# Side-chain chemistry at a minibinder interface with unc-89

The site considered here poses a problem of mixed chemistry. Its strands and loops interleave small aliphatic side chains with hydroxyl, amide and charged groups, so a binder must cover nonpolar surface while accommodating polar neighbors that would otherwise bond to water. The target was a sequence annotated as muscle M-line assembly protein unc-89 from Salmonella enterica, and the binder was a 92-residue minibinder. All structures and binding effects described here were computed, and none was measured.

Target sequence: MRLLAVVSKLTGVSTTVESSAVTLNAPSIVKLSVARDEISQLTRINQDLMVTLHSGETITIKNFYVTNDLGASQLVWRKAMARYGG

Starting binder sequence: MSVEEKIKKAVKELEKLLKKLIKYRSGKKGEMPHKDANRMDQLMNMLIKIAKKDKKKARKILKAIKRIQRKLPAVADPNKVLISRLEKILSQ

Predicted structure:
Amino acid sequence: MRLLAVVSKLTGVSTTVESSAVTLNAPSIVKLSVARDEISQLTRINQDLMVTLHSGETITIKNFYVTNDLGASQLVWRKAMARYGG
Amino acid sequence: MSVEEKIKKAVKELEKLLKKLIKYRSGKKGEMPHKDANRMDQLMNMLIKIAKKDKKKARKILKAIKRIQRKLPAVADPNKVLISRLEKILSQ
Repeated sequence: MRLLAVVSKLTGVSTTVESSAVTLNAPSIVKLSVARDEISQLTRINQDLMVTLHSGETITIKNFYVTNDLGASQLVWRKAMARYGG
Repeated sequence: MSVEEKIKKAVKELEKLLKKLIKYRSGKKGEMPHKDANRMDQLMNMLIKIAKKDKKKARKILKAIKRIQRKLPAVADPNKVLISRLEKILSQ
């Protein structure tokens, strides 16, 4: 599973992570490489967000719900492209 | 290690990472590794934690960060956020 782009709201730095888990050290924009309909469930566990896919695979974003004066983290998914004929 | 030593090391490491960021943003190397970006966040948060506990240290940290910003004007935005947070702490 291909993964995650993380943009820190503290530094503006964008990175790509190939992993089932990522730890945020600042409020961040987290971009998933999956479309919205591939997501089965979004679950909050303490300060963490667990994203469950319909495949059963999980992605854990630690500290997703931690906020400060820079605001809160945001989850963004890949836009589904419309295809004619489909 | 003393708090003063921790500050000096963190500021030095942050400057090194900011120099590295300039190389990535200039297009010479693609994306900064997540490990390095995450470490920048960690260092800035550590400096803020220290500054909240001791205003004398906050002033020293602010002076050091402003010096880095003058040395590295090409990457001003991370330092602007840190400077703003430090100034808020000092203004309370």

In the starting model, binder helix 2 lay against the target's strands and the loop residues Leu10, Thr11, Asn25 and Ala26. The preceding binder loop met target Thr15 and Thr16, helix 1 touched Val13, and helix 4 reached Leu10, Thr11 and Asp69. Each design carried one binder mutation and was compared with the current lead, initially the starting sequence.

## Helix 2 and the preceding loop

With D41Y, predicted binding was weaker. Binder Asp41, in helix 2, had formed a hydrogen bond to target Ser8 and packed against Asn25 and Ala26. The tyrosine design could not be placed reliably, so its contacts are unknown, but an aromatic ring may be too large for the space occupied by a short carboxylate.

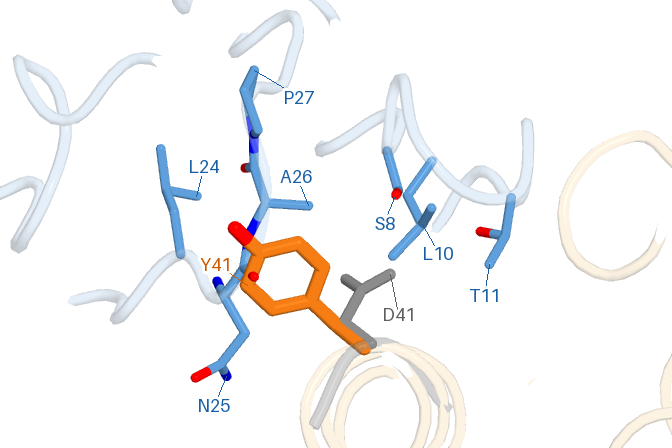
D41Y laid onto the earlier design's pose near target Ser8, Asn25 and Ala26, with the old side chain in gray, the new one in orange and target residues in blue. In every panel, a dashed line is a polar contact in that particular model; only those that persist from model to model count as bonds in the text.

E31K left predicted binding essentially unchanged and was not adopted. In the binder loop, Glu31 had packed against target Thr15 and Thr16 and hydrogen-bonded to both the side chain and backbone of Thr16. Lysine kept the packing, extended it to Ser14 and bonded to that serine instead. Elsewhere, binder Asn38 lost its bond to target Asn25, and binder Val81 its packing on Leu10. Hydroxyl groups can partner either charge, which may explain the tolerance.

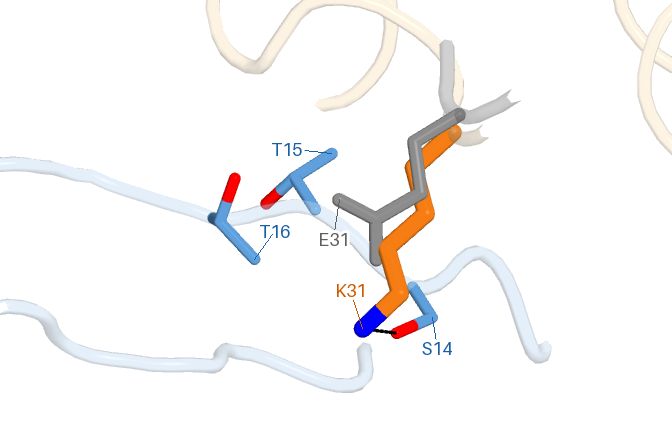
E31K beside target Ser14, Thr15 and Thr16.

N45T was predicted to improve binding greatly and became the current lead. Binder Asn45, in helix 2, had hydrogen-bonded to the backbone of target Asn25, whereas threonine only grazed Asn25 and Leu10. Binder Asn38 gained packing and a backbone hydrogen bond with Asn25, while Val81 lost its packing on Leu10. The compact threonine may have let the helix settle more closely against the target, a benefit arising mostly through a neighbor.

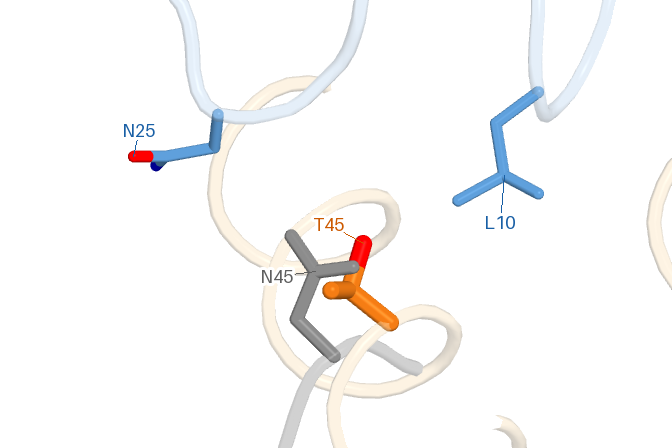
N45T with target Leu10 and Asn25.

The modelled interaction got much weaker with A37K. Binder Ala37, also in helix 2, had made only marginal contact with target Val13 and Thr15, while lysine packed against both and against Val6 and Ser8. The added contact probably came at the cost of crowding the strands and partly burying a charge with no acidic partner.

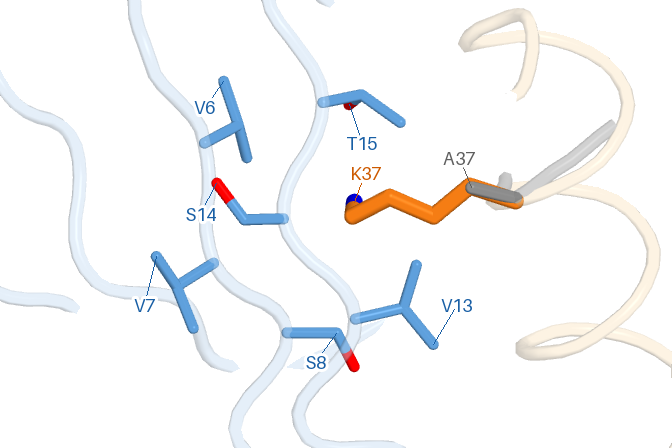
A37K among target Val6, Ser8, Val13 and Thr15.

## The surface around target Thr11 and Val13

P78F was computed to be highly unfavorable. Binder Pro78, in helix 4, had rested on target Thr11, and phenylalanine spread across Thr11, Gly12 and Val13. Binder Ala37 and Met40 gained packing on Val13, but Asn38 lost its backbone hydrogen bond to Asn25. The ring may have acted as a wedge, shifting the binder away from a better fit.

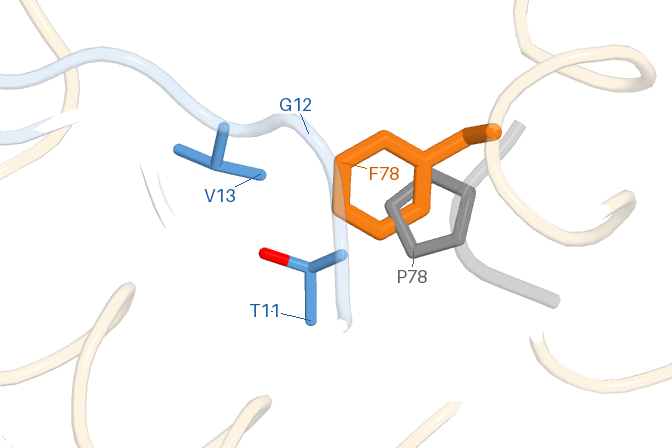
P78F beside target Thr11, Gly12 and Val13.

Predicted binding was far weaker for M32A. Binder Met32, a loop residue, had only brushed target Thr15, and the alanine design gave no dependable model of the complex. So slight a contact does not explain the loss, although methionine might support the shape of the binder's own loop.

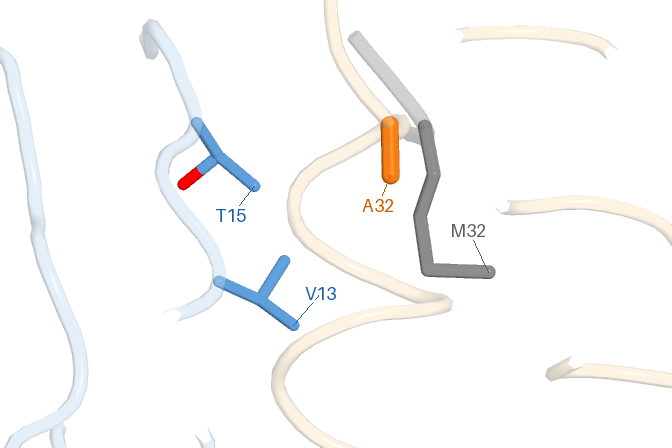
M32A near target Val13 and Thr15.

D41E was predicted to destabilize the complex severely. In the current lead, binder Asp41 hydrogen-bonded to target Ser8 and Thr11 and packed against Asn25 and Ala26, whereas the placement of the glutamate design was uncertain. Because the charge was conserved, the result suggests that one extra methylene carries the carboxylate beyond the position this site accepts.

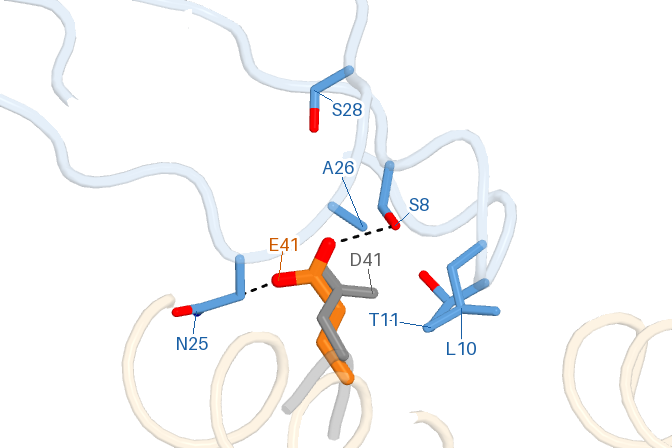
D41E among target Ser8, Thr11, Asn25 and Ala26.

## Helix 4 and the loop facing target Thr16

V81P was predicted to impair binding. At this helix 4 position, valine and proline alike made only glancing contact with target Leu10. The losses lay elsewhere: the hydrogen bond from binder Asp41 to target Thr11, the packing of binder Pro78 on Thr11, and a salt bridge from binder Lys52 to target Asp69. Proline lacks a backbone NH and may have distorted the helix.

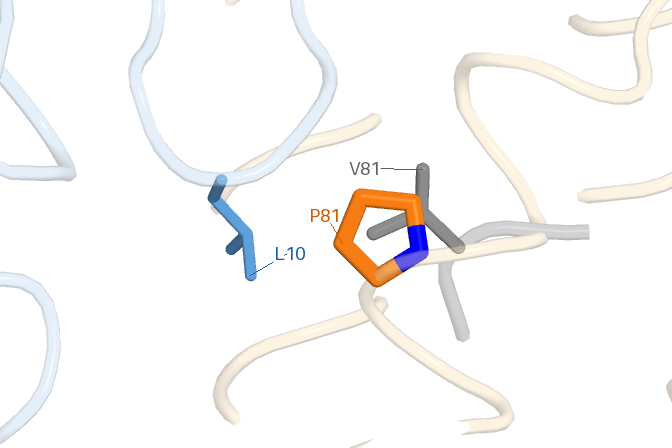
V81P next to target Leu10.

With E31I, the modelled interaction got weaker. Binder Glu31 had packed on target Thr15 and hydrogen-bonded to Thr16, but isoleucine scarcely reached Thr16. A branched hydrocarbon seems poorly matched to this hydroxyl-rich stretch of strand.

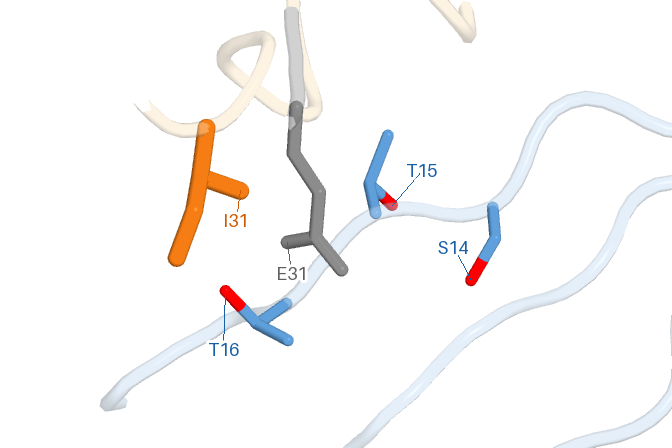
E31I beside target Ser14, Thr15 and Thr16.

P78A gave stronger predicted binding and was carried forward with N45T. The proline's packing on target Thr11 gave way to light contact between alanine and Leu10 and Thr11. Binder Thr45 gained a hydrogen bond to the backbone of target Asn25, and binder Val81 now packed on Leu10 and Leu70, although the Asp41 bond to Thr11 and the Lys52 salt bridge disappeared. A small side chain, free of proline's backbone constraint, may have allowed helix 4 to seat better.

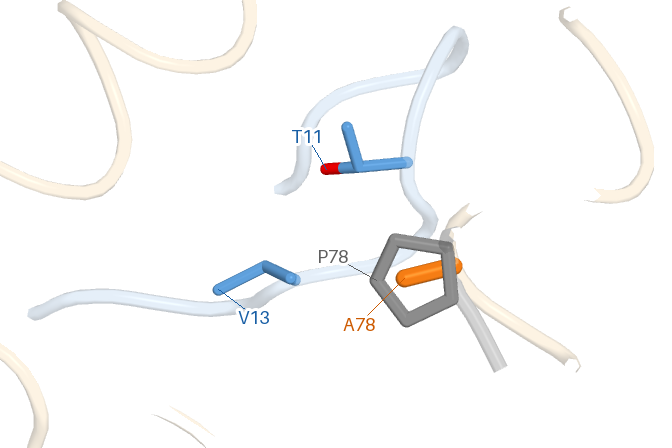
P78A near target Thr11 and Val13.

## The patch around target Leu10 and Leu70

R85M was computed to be favorable and joined the current lead. Binder Arg85, in helix 4, had packed against target Asp69 and Leu70 and formed a salt bridge with Asp69. Methionine kept only the Leu70 packing, while binder Lys52 regained its salt bridge to Asp69. A flexible nonpolar chain plausibly suits the leucine better, particularly when another residue can pair with the acid.

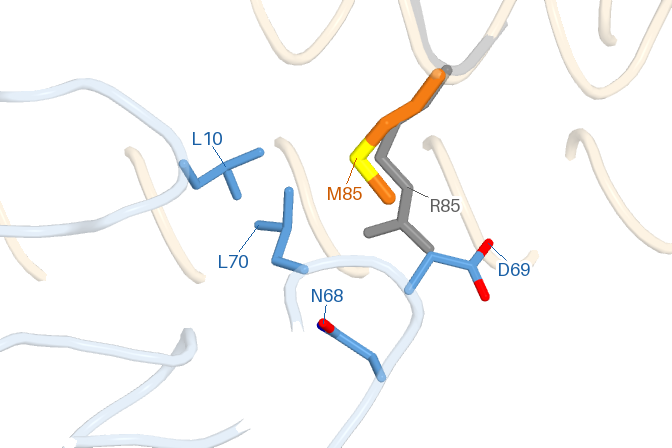
R85M with target Leu10, Asp69 and Leu70.

I48L made no appreciable difference to predicted binding, and isoleucine was retained. Both isomers at this binder helix 2 position lay at the fringe of target Leu10, where a change in branching apparently mattered little.

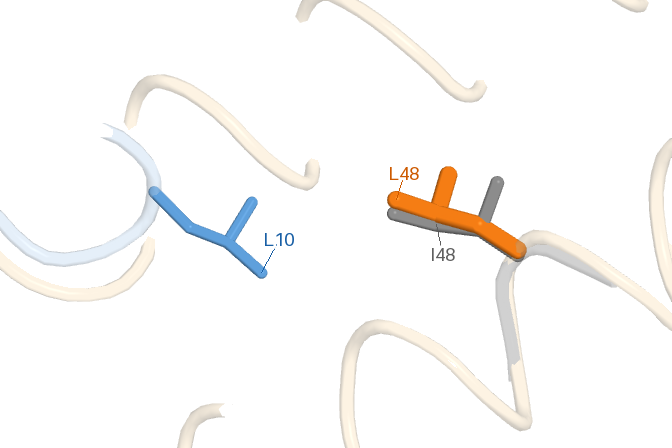
I48L near target Leu10.

## The strand and loop from target Lys9 to Thr16

E31K, now made in the lead carrying N45T+P78A+R85M, was computed to be neutral and was not kept. Glutamate's packing and hydrogen bonds at target Thr15 and Thr16 were replaced by faint contact with Ser14 and Thr16. Binder His34 gained a bond to the backbone of target Thr23, while Thr45 lost its bond to the Asn25 backbone. The Glu31 hydrogen bonds thus appeared dispensable, at least with another long, charged residue in its place.

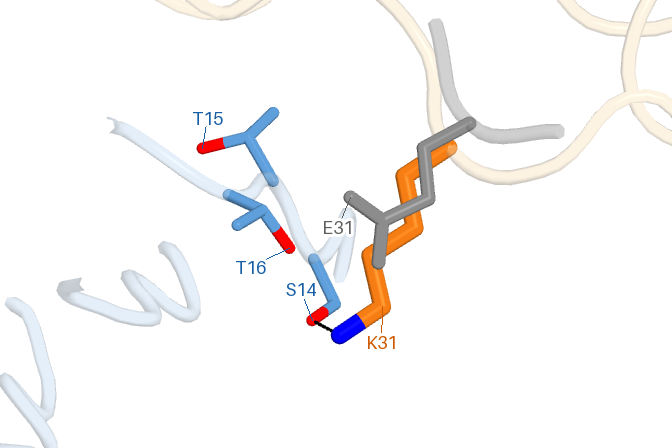
E31K in the updated lead, beside target Ser14, Thr15 and Thr16.

V81N was predicted to stabilize the complex and was incorporated into the current lead. Binder Val81 had packed on target Leu10 and Leu70. Asparagine preserved that packing and added hydrogen bonds to the backbone of Lys9 and Leu10, although the salt bridge from binder Lys52 to target Asp69 was lost. Loops often leave peptide groups unpaired, and a short amide probably served these in a way that valine could not.

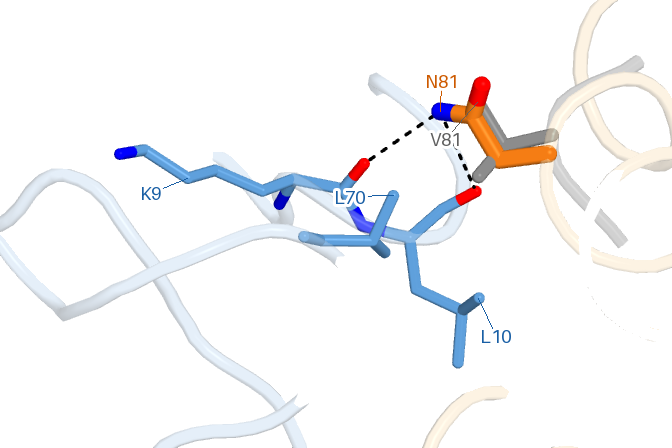
V81N with target Lys9, Leu10 and Leu70.

Predicted binding stayed about level with A78V, so alanine remained. Where binder Ala78 had lightly touched target Leu10 and Thr11, valine packed on Thr11 and Val13, but binder Leu21 in helix 1 lost its own packing on Val13. One contact appears to have been traded for another, and the position seems to have room for valine though not for phenylalanine.

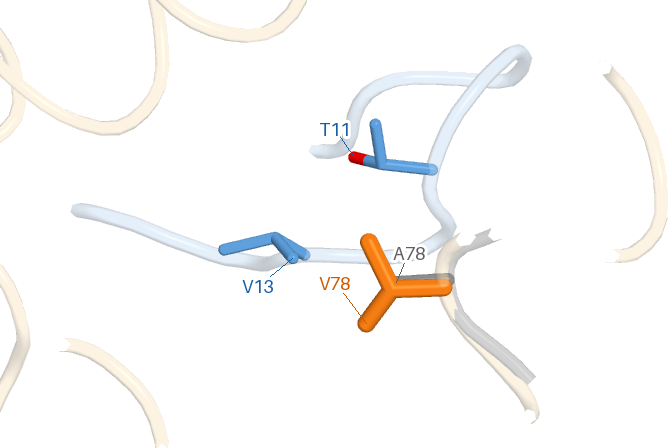
A78V beside target Thr11 and Val13.

E31Y was computed to be unfavorable. Tyrosine packed along target Ser14, Thr15 and Thr16 without reproducing the glutamate's hydrogen bonds. New contacts formed between binder Met32 and target Val13, binder Met40 and target Thr11, and binder Asn38 and the target Asn25 backbone, but did not compensate. Taken with the lysine and isoleucine designs, this suggests a preference for a flexible, well-hydrated side chain over a more hydrophobic one.

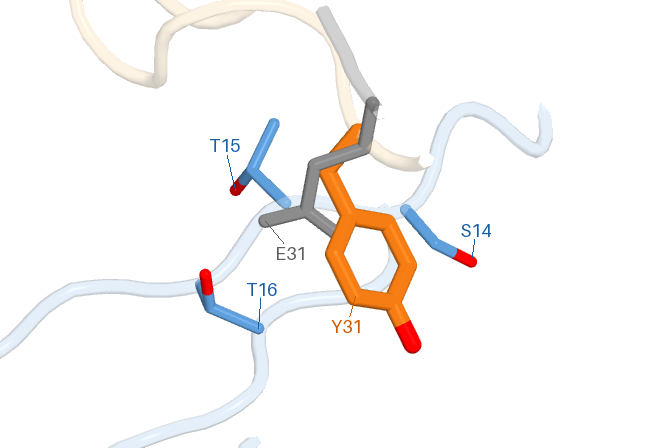
E31Y along target Ser14, Thr15 and Thr16.

## The loops bearing target Asn25 and Leu10

For N38V, predicted binding was weaker. Binder Asn38, in helix 2, had hydrogen-bonded to the backbone of target Thr23 and engaged Asn25 through packing and both side-chain and backbone hydrogen bonds. Valine kept only a slight touch on Asn25, and binder His34 lost its packing on target Val22. Removing the amide probably left these polar target groups without a partner.

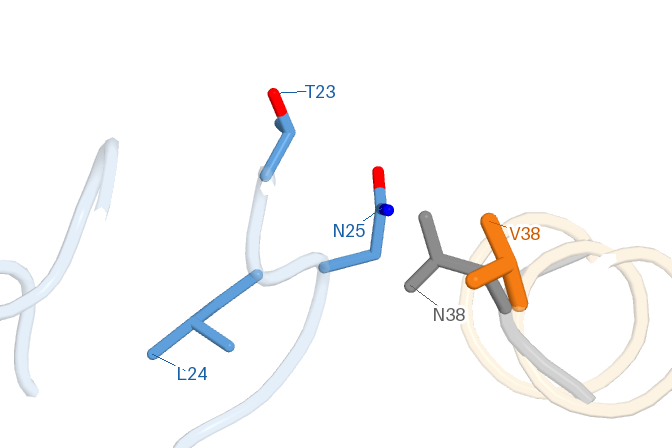
N38V beside target Thr23, Leu24 and Asn25.

D41K was predicted to impair binding sharply. Binder Asp41 had bonded to target Ser8 and packed on Asn25 and Ala26, and no trustworthy arrangement emerged with lysine. This mutation changed both length and charge, but tyrosine, glutamate and lysine all extend farther than aspartate, making size a plausible common cause.

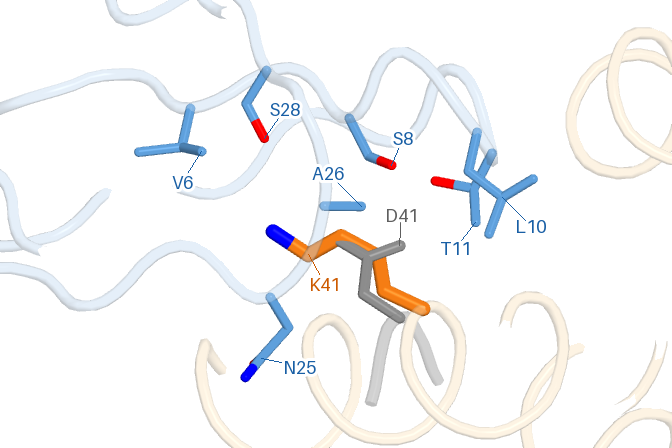
D41K among target Ser8, Thr11, Asn25 and Ala26.

L82F left the modelled interaction much as it was and was not adopted. Leucine and phenylalanine at this binder helix 4 position both skimmed target Leu10, and neighboring Asn81 lost its bond to the Leu10 backbone. The larger ring apparently found no useful new surface.

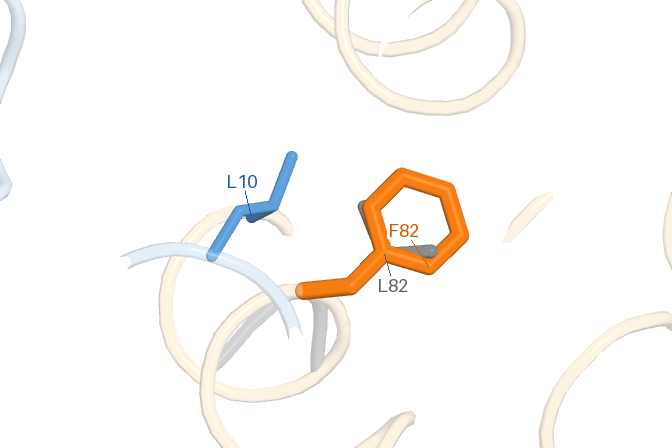
L82F next to target Leu10.

## The interface as a whole

The best design combined N45T+P78A+V81N+R85M. Its predicted binding was far stronger than that of the starting sequence, and its interface was modelled with confidence.

Final binder sequence: MSVEEKIKKAVKELEKLLKKLIKYRSGKKGEMPHKDANRMDQLMTMLIKIAKKDKKKARKILKAIKRIQRKLPAVADANKNLISMLEKILSQ

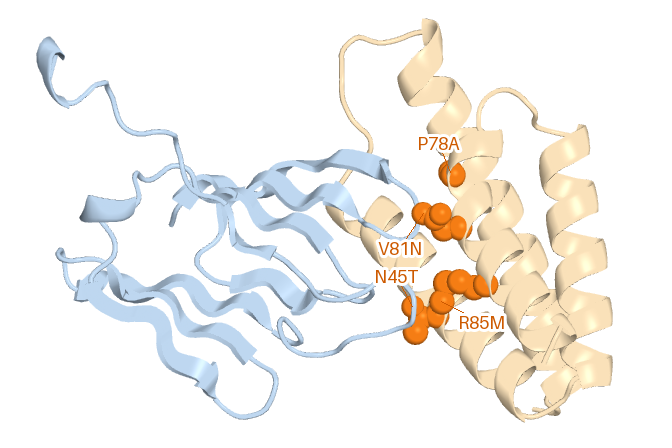
The final complex, with the target in pale blue, the binder in pale orange and side chains that differ from the start as orange spheres.

The predictions favor an interface centered on short polar side chains in binder helix 2: aspartate at 41 facing target Ser8, asparagine at 38 engaging Thr23 and Asn25, and threonine at 45 beside the Asn25 backbone. Binder Leu21, His34, Gln42 and Met44 also contacted the target in the final model, but were not varied. In helix 4, the preferred residues were alanine or valine at 78, asparagine at 81 for the backbone of target Lys9 and Leu10, and methionine at 85 against Leu70. The binder loop did best with methionine at 32 and a long, charged residue of either sign at 31.

The predictions disfavor longer side chains at binder position 41, lysine at 37, an aromatic ring at 78, proline at 81, truncation at 32, and hydrophobic replacements at 31 or 38. Exchanging one nonpolar residue for another at 48 or 82 offered no advantage. Added contact area was often unhelpful, and the models instead favored compact side chains that pair with the target's polar groups without crowding its surface.